Side-chain substitutions in a nanobody against an ArsR family regulator

The target was an ArsR family transcriptional regulator, with the sequence: MKARATKESGSVLRERQARPRPERLDRVVHDRTRLALLAALAASETLSFTDLKTITGTTDGNLSVHARRLEDAGYVLCEKTFAGRTPRTEYRLSAAGRRAFEKYLDHMDALIKATRKK

The starting nanobody, numbered sequentially along its chain, was: QLQLQESGPGLVKPSETLSLTCTVSGGSIGSAFYLWSWIRQPPGKGLEWIGHIILFGITLYNPSLKNRVTISVDTSKNQFSLKLSSVTAADTAVYYCARLDARNFRLLSRGQGTLVTVSS

All structures and binding outcomes described here were computed, and none was measured.

The I58D variant of round 1 was predicted to bind more weakly than the start, which remained the working design. Ile58, in CDR2, had packed against target Arg32 and Ala36, whereas the variant had no reliable pose. The loss of nonpolar packing probably outweighed any attraction between aspartate and the arginine.

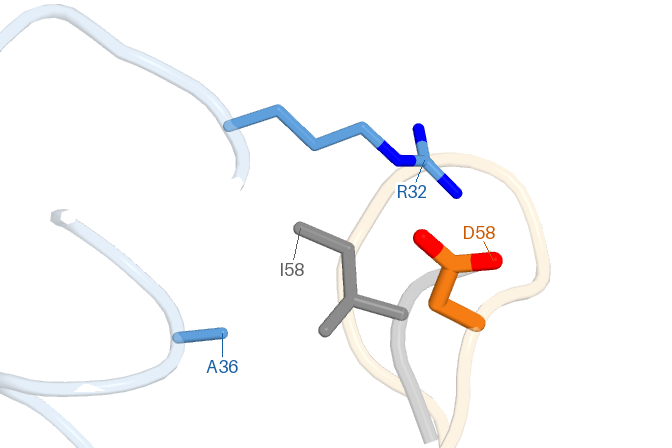
I58D overlaid on the earlier pose, with the old side chain gray, the new one orange, and target Arg32 and Ala36 blue. Only one of the repeated predictions is pictured each time, with dashes for its possible hydrogen bonds; the text counts only contacts that most of the models share.

Round 2 concerned R103A, and predicted binding worsened. Arg103, in CDR3, had formed a salt bridge with target Asp106. Alanine has neither the charge nor the reach for this, which may explain why the variant could not be placed with confidence.

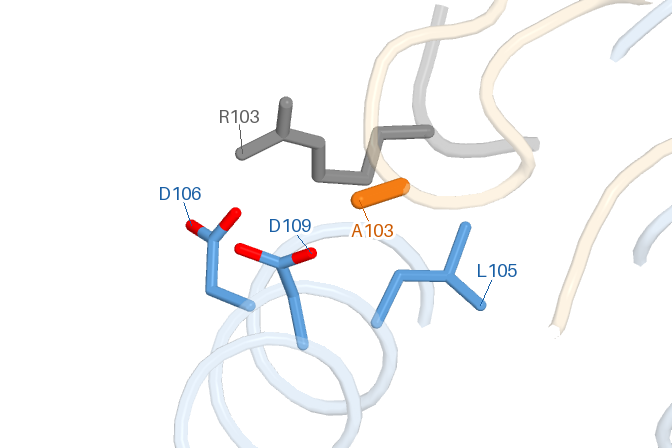
R103A on the earlier pose, beside target Leu105, Asp106 and Asp109.

Evaluated in round 3, F33M/R103F was expected to bind more weakly than the working design. Phe33, in CDR1, had only grazed target Leu105, while phenylalanine at binder position 103 could not maintain the salt bridge. The pose was uncertain, and the methionine's share in the result could not be separated.

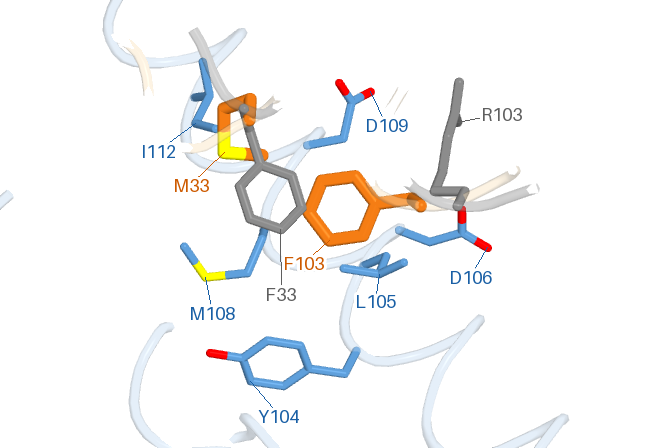
F33M/R103F on the earlier pose, near target Leu105, Asp106 and Asp109.

For R103E/F105K, in round 4, predicted affinity was compromised. Glutamate put a negative charge where the binder had paired with target Asp106, and lysine replaced a CDR3 ring that had rested on target Ala39, Ala42 and Ala43. Either mismatch could account for the lack of a dependable pose.

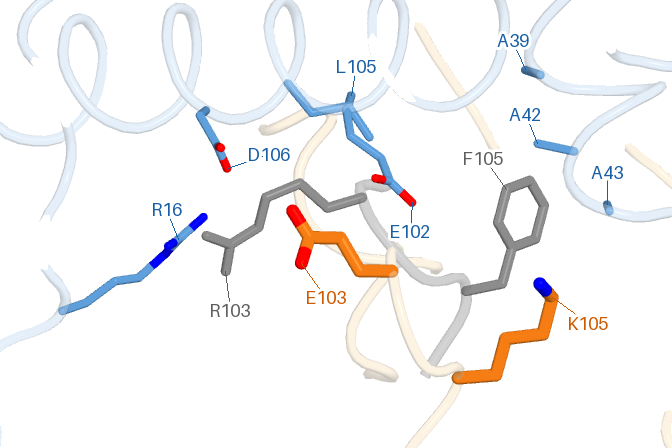
R103E/F105K with target residues including Ala39, Ala42, Ala43 and Asp106.

The F33Y/L60Y variant of round 5 was a weaker predicted binder than the working design. Leu60, in CDR2, had lain against target Ala36, Ala39 and Ile55. Tyrosine may have been too bulky there, although no pose was firm enough to show this, and the hydroxyl added at binder position 33 may also have mattered.

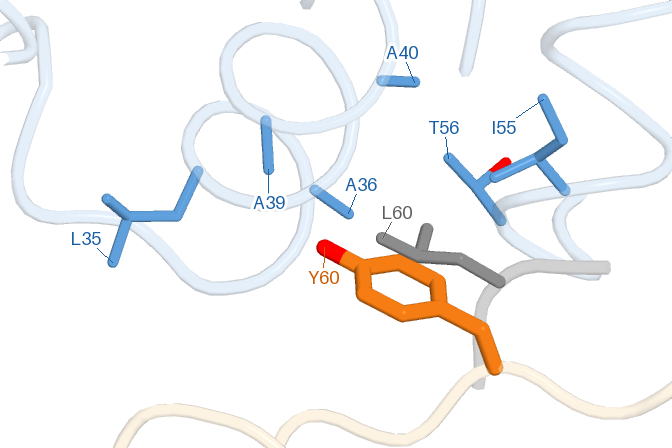
L60Y among target residues including Ala36, Ala39 and Ile55.

Round 6 introduced L60V/F105I, and modelled binding declined. Both original side chains had touched target Ala39 and its neighbours. Their replacements were still hydrophobic but smaller and beta-branched, so they perhaps covered these alanines less well; no clear binding mode emerged.

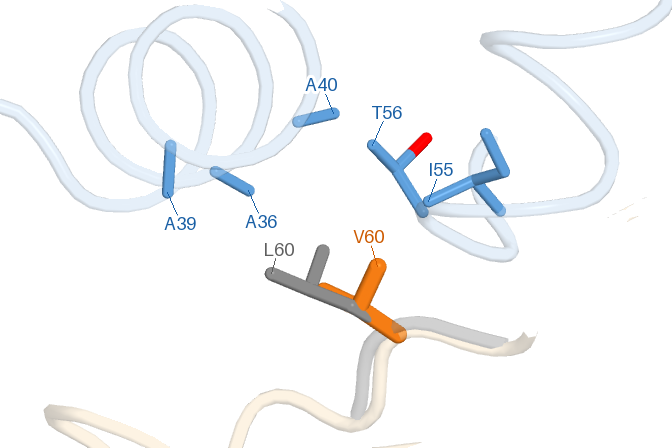
L60V on the earlier pose, facing target Ala36, Ala39 and Ile55.

When I54V/T59N was evaluated in round 7, it was predicted to bind less strongly. In CDR2, Ile54 had made marginal contact with target Ala39, and Thr59 with target Ile55 and Thr56. The variant lacked a settled pose, and such light contacts did not explain the loss.

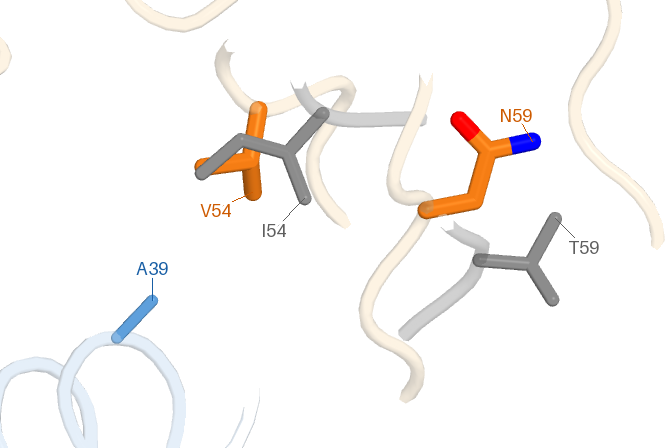
I54V/T59N with target Ala39.

Predicted affinity for F56L, in round 8, was essentially unaltered, and the substitution was not retained. Neither phenylalanine nor leucine at this CDR2 position touched the target consistently, which fitted the neutral result.

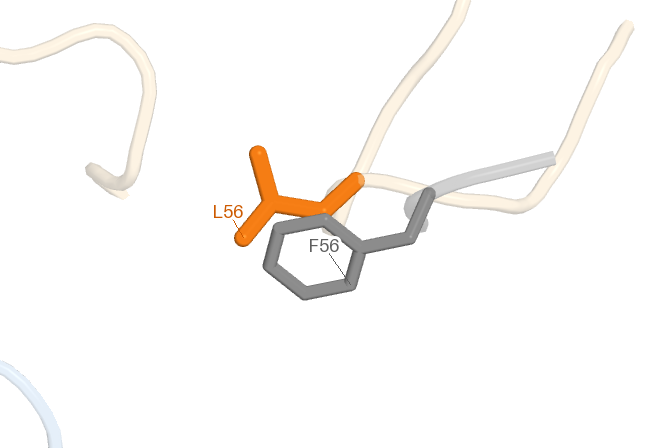
F56L, with no target residue close enough to be drawn.

The Y61W/F105I variant of round 9 was computed to be a weaker binder and had no trustworthy pose. Tyr61, in CDR2, had shared a backbone-to-backbone hydrogen bond with target Ile55, which tryptophan could in principle keep. Isoleucine again removed the ring from the target's alanine patch, a plausible cause that neither pairing isolated.

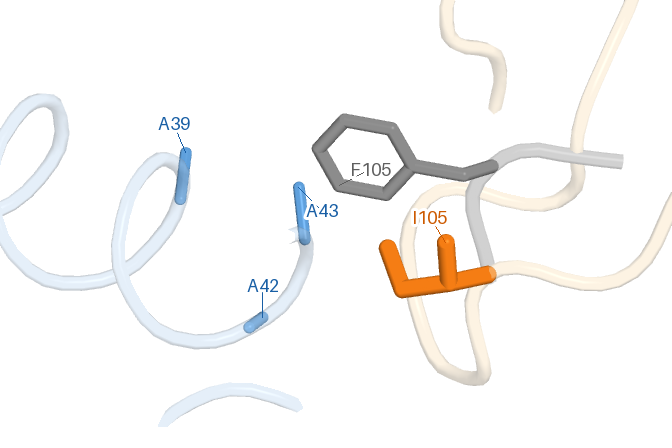
F105I beside target Ala39, Ala42 and Ala43.

Round 10 examined R103F/F105T, and predicted binding worsened. CDR3 gave up both the charge that paired with target Asp106 and the ring that covered the target's alanines. The unresolved pose was consistent with the removal of two anchors at once.

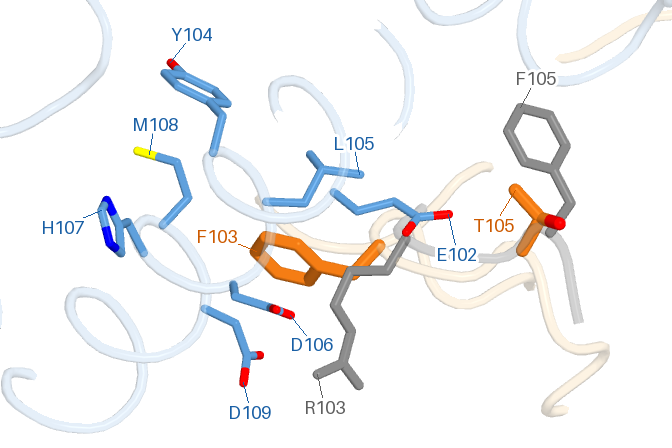
R103F/F105T on the earlier pose, near target Glu102, Leu105 and Asp106.

Evaluated in round 11, A32E/L60M was expected to bind more weakly. Ala32, in CDR1, had lacked a persistent contact, whereas binder Leu60 had been well packed. Flexible methionine may have fitted that site poorly, or the added charge may have been unfavourable; the pose was too uncertain to decide.

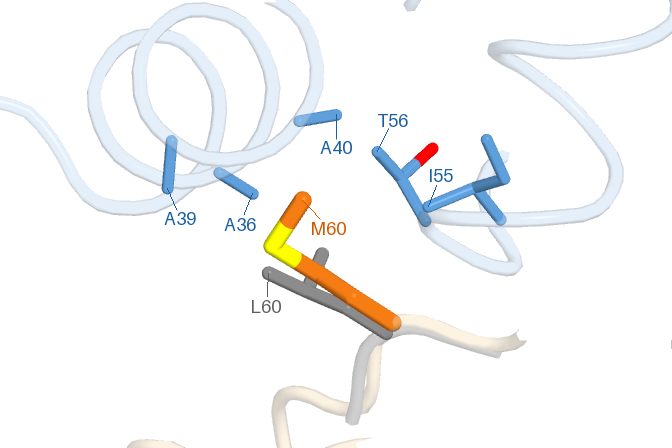
L60M on the earlier pose, against target Ala36, Ala39 and Ile55.

For Y61K/A102F, in round 12, computed affinity fell. Ala102, in CDR3, had lightly touched target Phe101 and Leu105, where a ring may have been hard to accommodate. Lysine might also have disturbed the backbone bond from binder position 61 to target Ile55, but no reliable pose supported either reading.

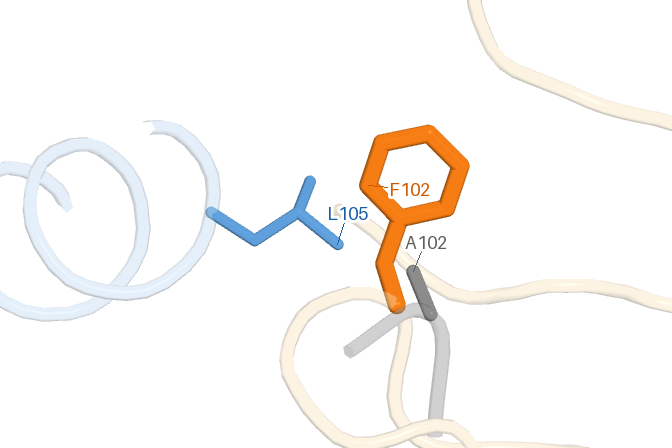
A102F on the earlier pose, next to target Leu105.

The A32G/R106E variant of round 13 was a weaker predicted binder and could not be positioned securely. Neither Ala32 in CDR1 nor Arg106 in CDR3 had engaged the target steadily, so the contacts offered no explanation.

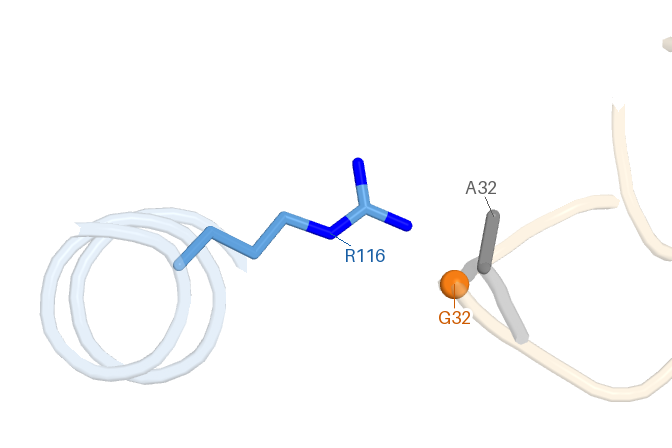
A32G on the earlier pose, with target Arg116.

Round 14 concerned I54R/R103F, and modelled binding deteriorated. A long, charged side chain replaced the isoleucine near target Ala39, and the pose became uncertain. As with every replacement of binder Arg103, loss of the salt bridge was a likely contributor.

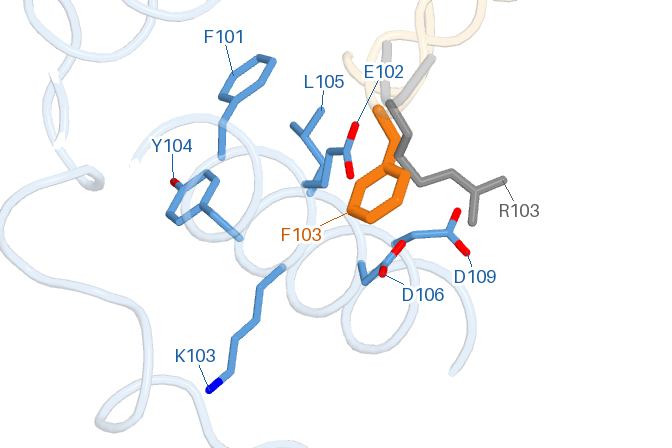
R103F on the earlier pose, among target residues including Glu102 and Asp106.

When F33W/L60V was evaluated in round 15, it was predicted to bind less strongly. Tryptophan enlarged a side chain that had brushed target Leu105, while valine shortened one that had reached target Ala36, Ala39 and Ile55. Crowding or lost packing could have been responsible, and no firm pose distinguished them.

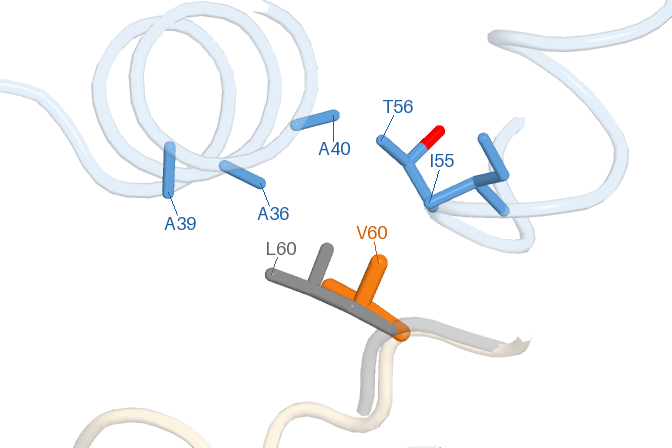
L60V overlaid on the earlier pose, near target Ala36, Ala39 and Ile55.

Predicted affinity for Y61F, in round 16, was about the same, so the start remained the working design. The backbone bond to target Ile55 gave way to glancing contacts with target Thr54 and Ile55. This suggested that the tyrosine hydroxyl contributed little and that the bond was not indispensable.

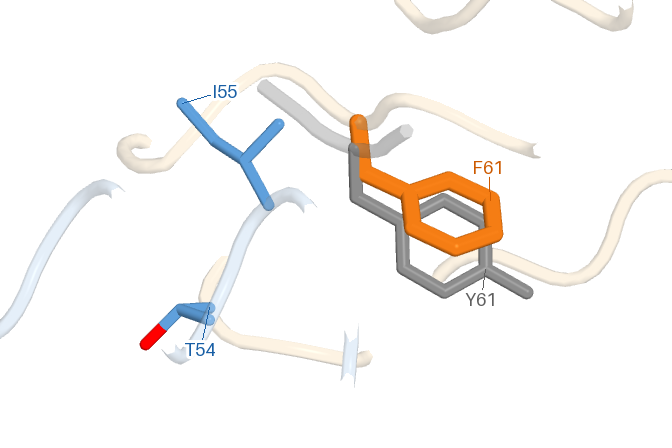
Y61F beside target Thr54 and Ile55.

The G30N variant of round 17 was predicted to be a far stronger binder and became the working design. Gly30, in CDR1, had made no lasting contact, whereas Asn30 formed a backbone hydrogen bond with target Arg116, against which binder Ser28 now packed. Binder Phe56 gained a backbone hydrogen bond with target Arg32 and took over from binder Leu55 in packing against target Leu35. Asparagine is less flexible than glycine, so it may have favoured a loop shape that seated both CDR1 and CDR2 better.

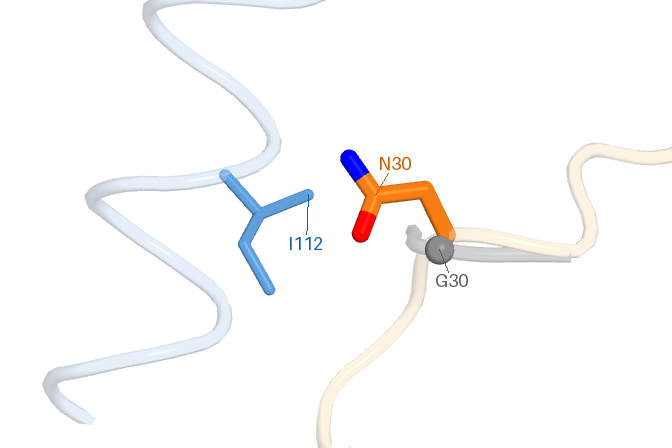
G30N near target Ile112, with the old binder laid onto the new pose.

Round 18 added S31T/F33S, and predicted binding improved greatly; both substitutions were carried forward. In the G30N design, binder Ser31 had hydrogen-bonded to target Asp109, and binder Phe33 had lain against target Asp106 and Asp109. Thr31 kept the bond and Ser33 added another to the same aspartate, although a hydrogen bond from binder Ser28 to target Arg116 was lost. A small hydroxyl probably suited this acidic surface better than a nonpolar ring, but the gain could be assigned only to the pair.

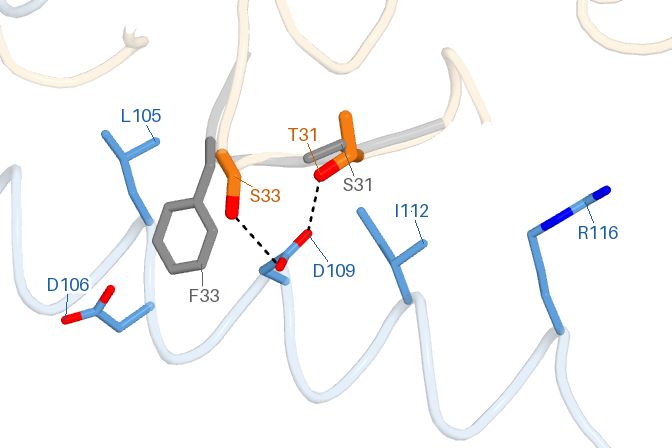
S31T/F33S with target residues including Asp106, Asp109 and Arg116.

Evaluated in round 19, A102Y was expected to bind far more weakly than the working design and was not kept. Alanine had just grazed target Phe101 and Leu105, whereas tyrosine packed against the leucine. Elsewhere, binder Phe56 lost contact with target His30, and binder Phe105 with target Ala39. The ring may have gained its local contact by pushing other parts of the interface out of place.

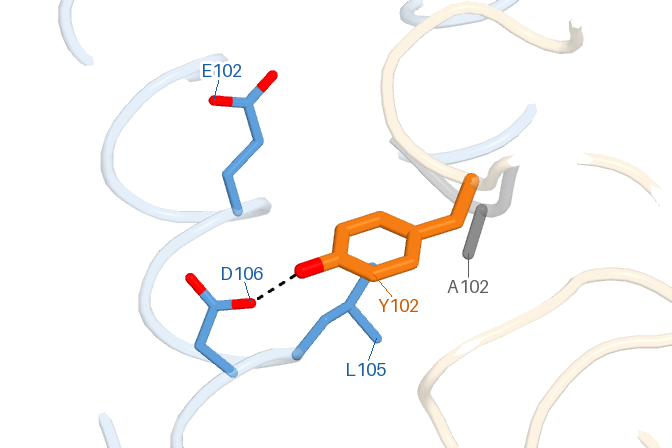
A102Y beside target Glu102, Leu105 and Asp106.

The highest-ranked design, predicted to bind far better than the start, carried G30N/S31T/F33S: QLQLQESGPGLVKPSETLSLTCTVSGGSINTASYLWSWIRQPPGKGLEWIGHIILFGITLYNPSLKNRVTISVDTSKNQFSLKLSSVTAADTAVYYCARLDARNFRLLSRGQGTLVTVSS

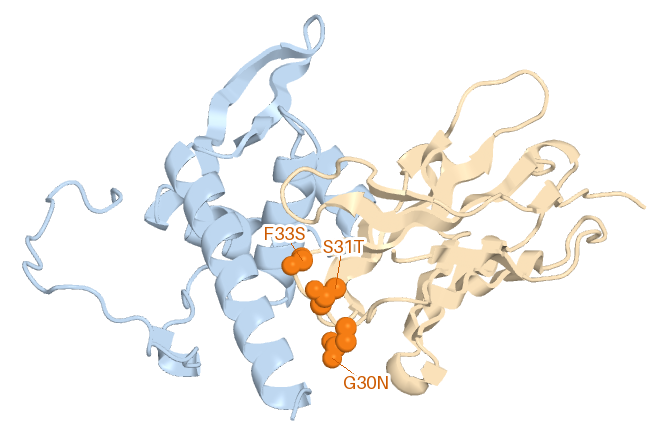
The final complex, with the target pale blue, the binder pale orange and the side chains that differ from the start as orange spheres.

Overall, the predictions favoured polar partners for the target's acidic helix: arginine at binder position 103 for target Asp106, and small hydroxyl side chains at 31 and 33 for target Asp109. Between the latter two, binder Ala32 packed against target Leu105, Met108 and Asp109 and made a backbone hydrogen bond to that aspartate. Asparagine was preferred to glycine at binder position 30, near target Arg116.

For the remaining surface, the predictions favoured closely fitting hydrophobic side chains. Binder Phe56 and Ile58 covered the region around target Leu35, binder Leu60 and Phe105 covered the alanine-rich helix face, and binder Tyr61 and framework Pro63 met target Ile55. Phenylalanine served about as well at 61, while leucine at 56 was tolerated in a design where that position was not engaged. The predictions argued against removing binder Arg103, placing an acid at 58 or putting an aromatic ring at 102 and, on the evidence of paired substitutions only, against replacing binder Leu60 or Phe105.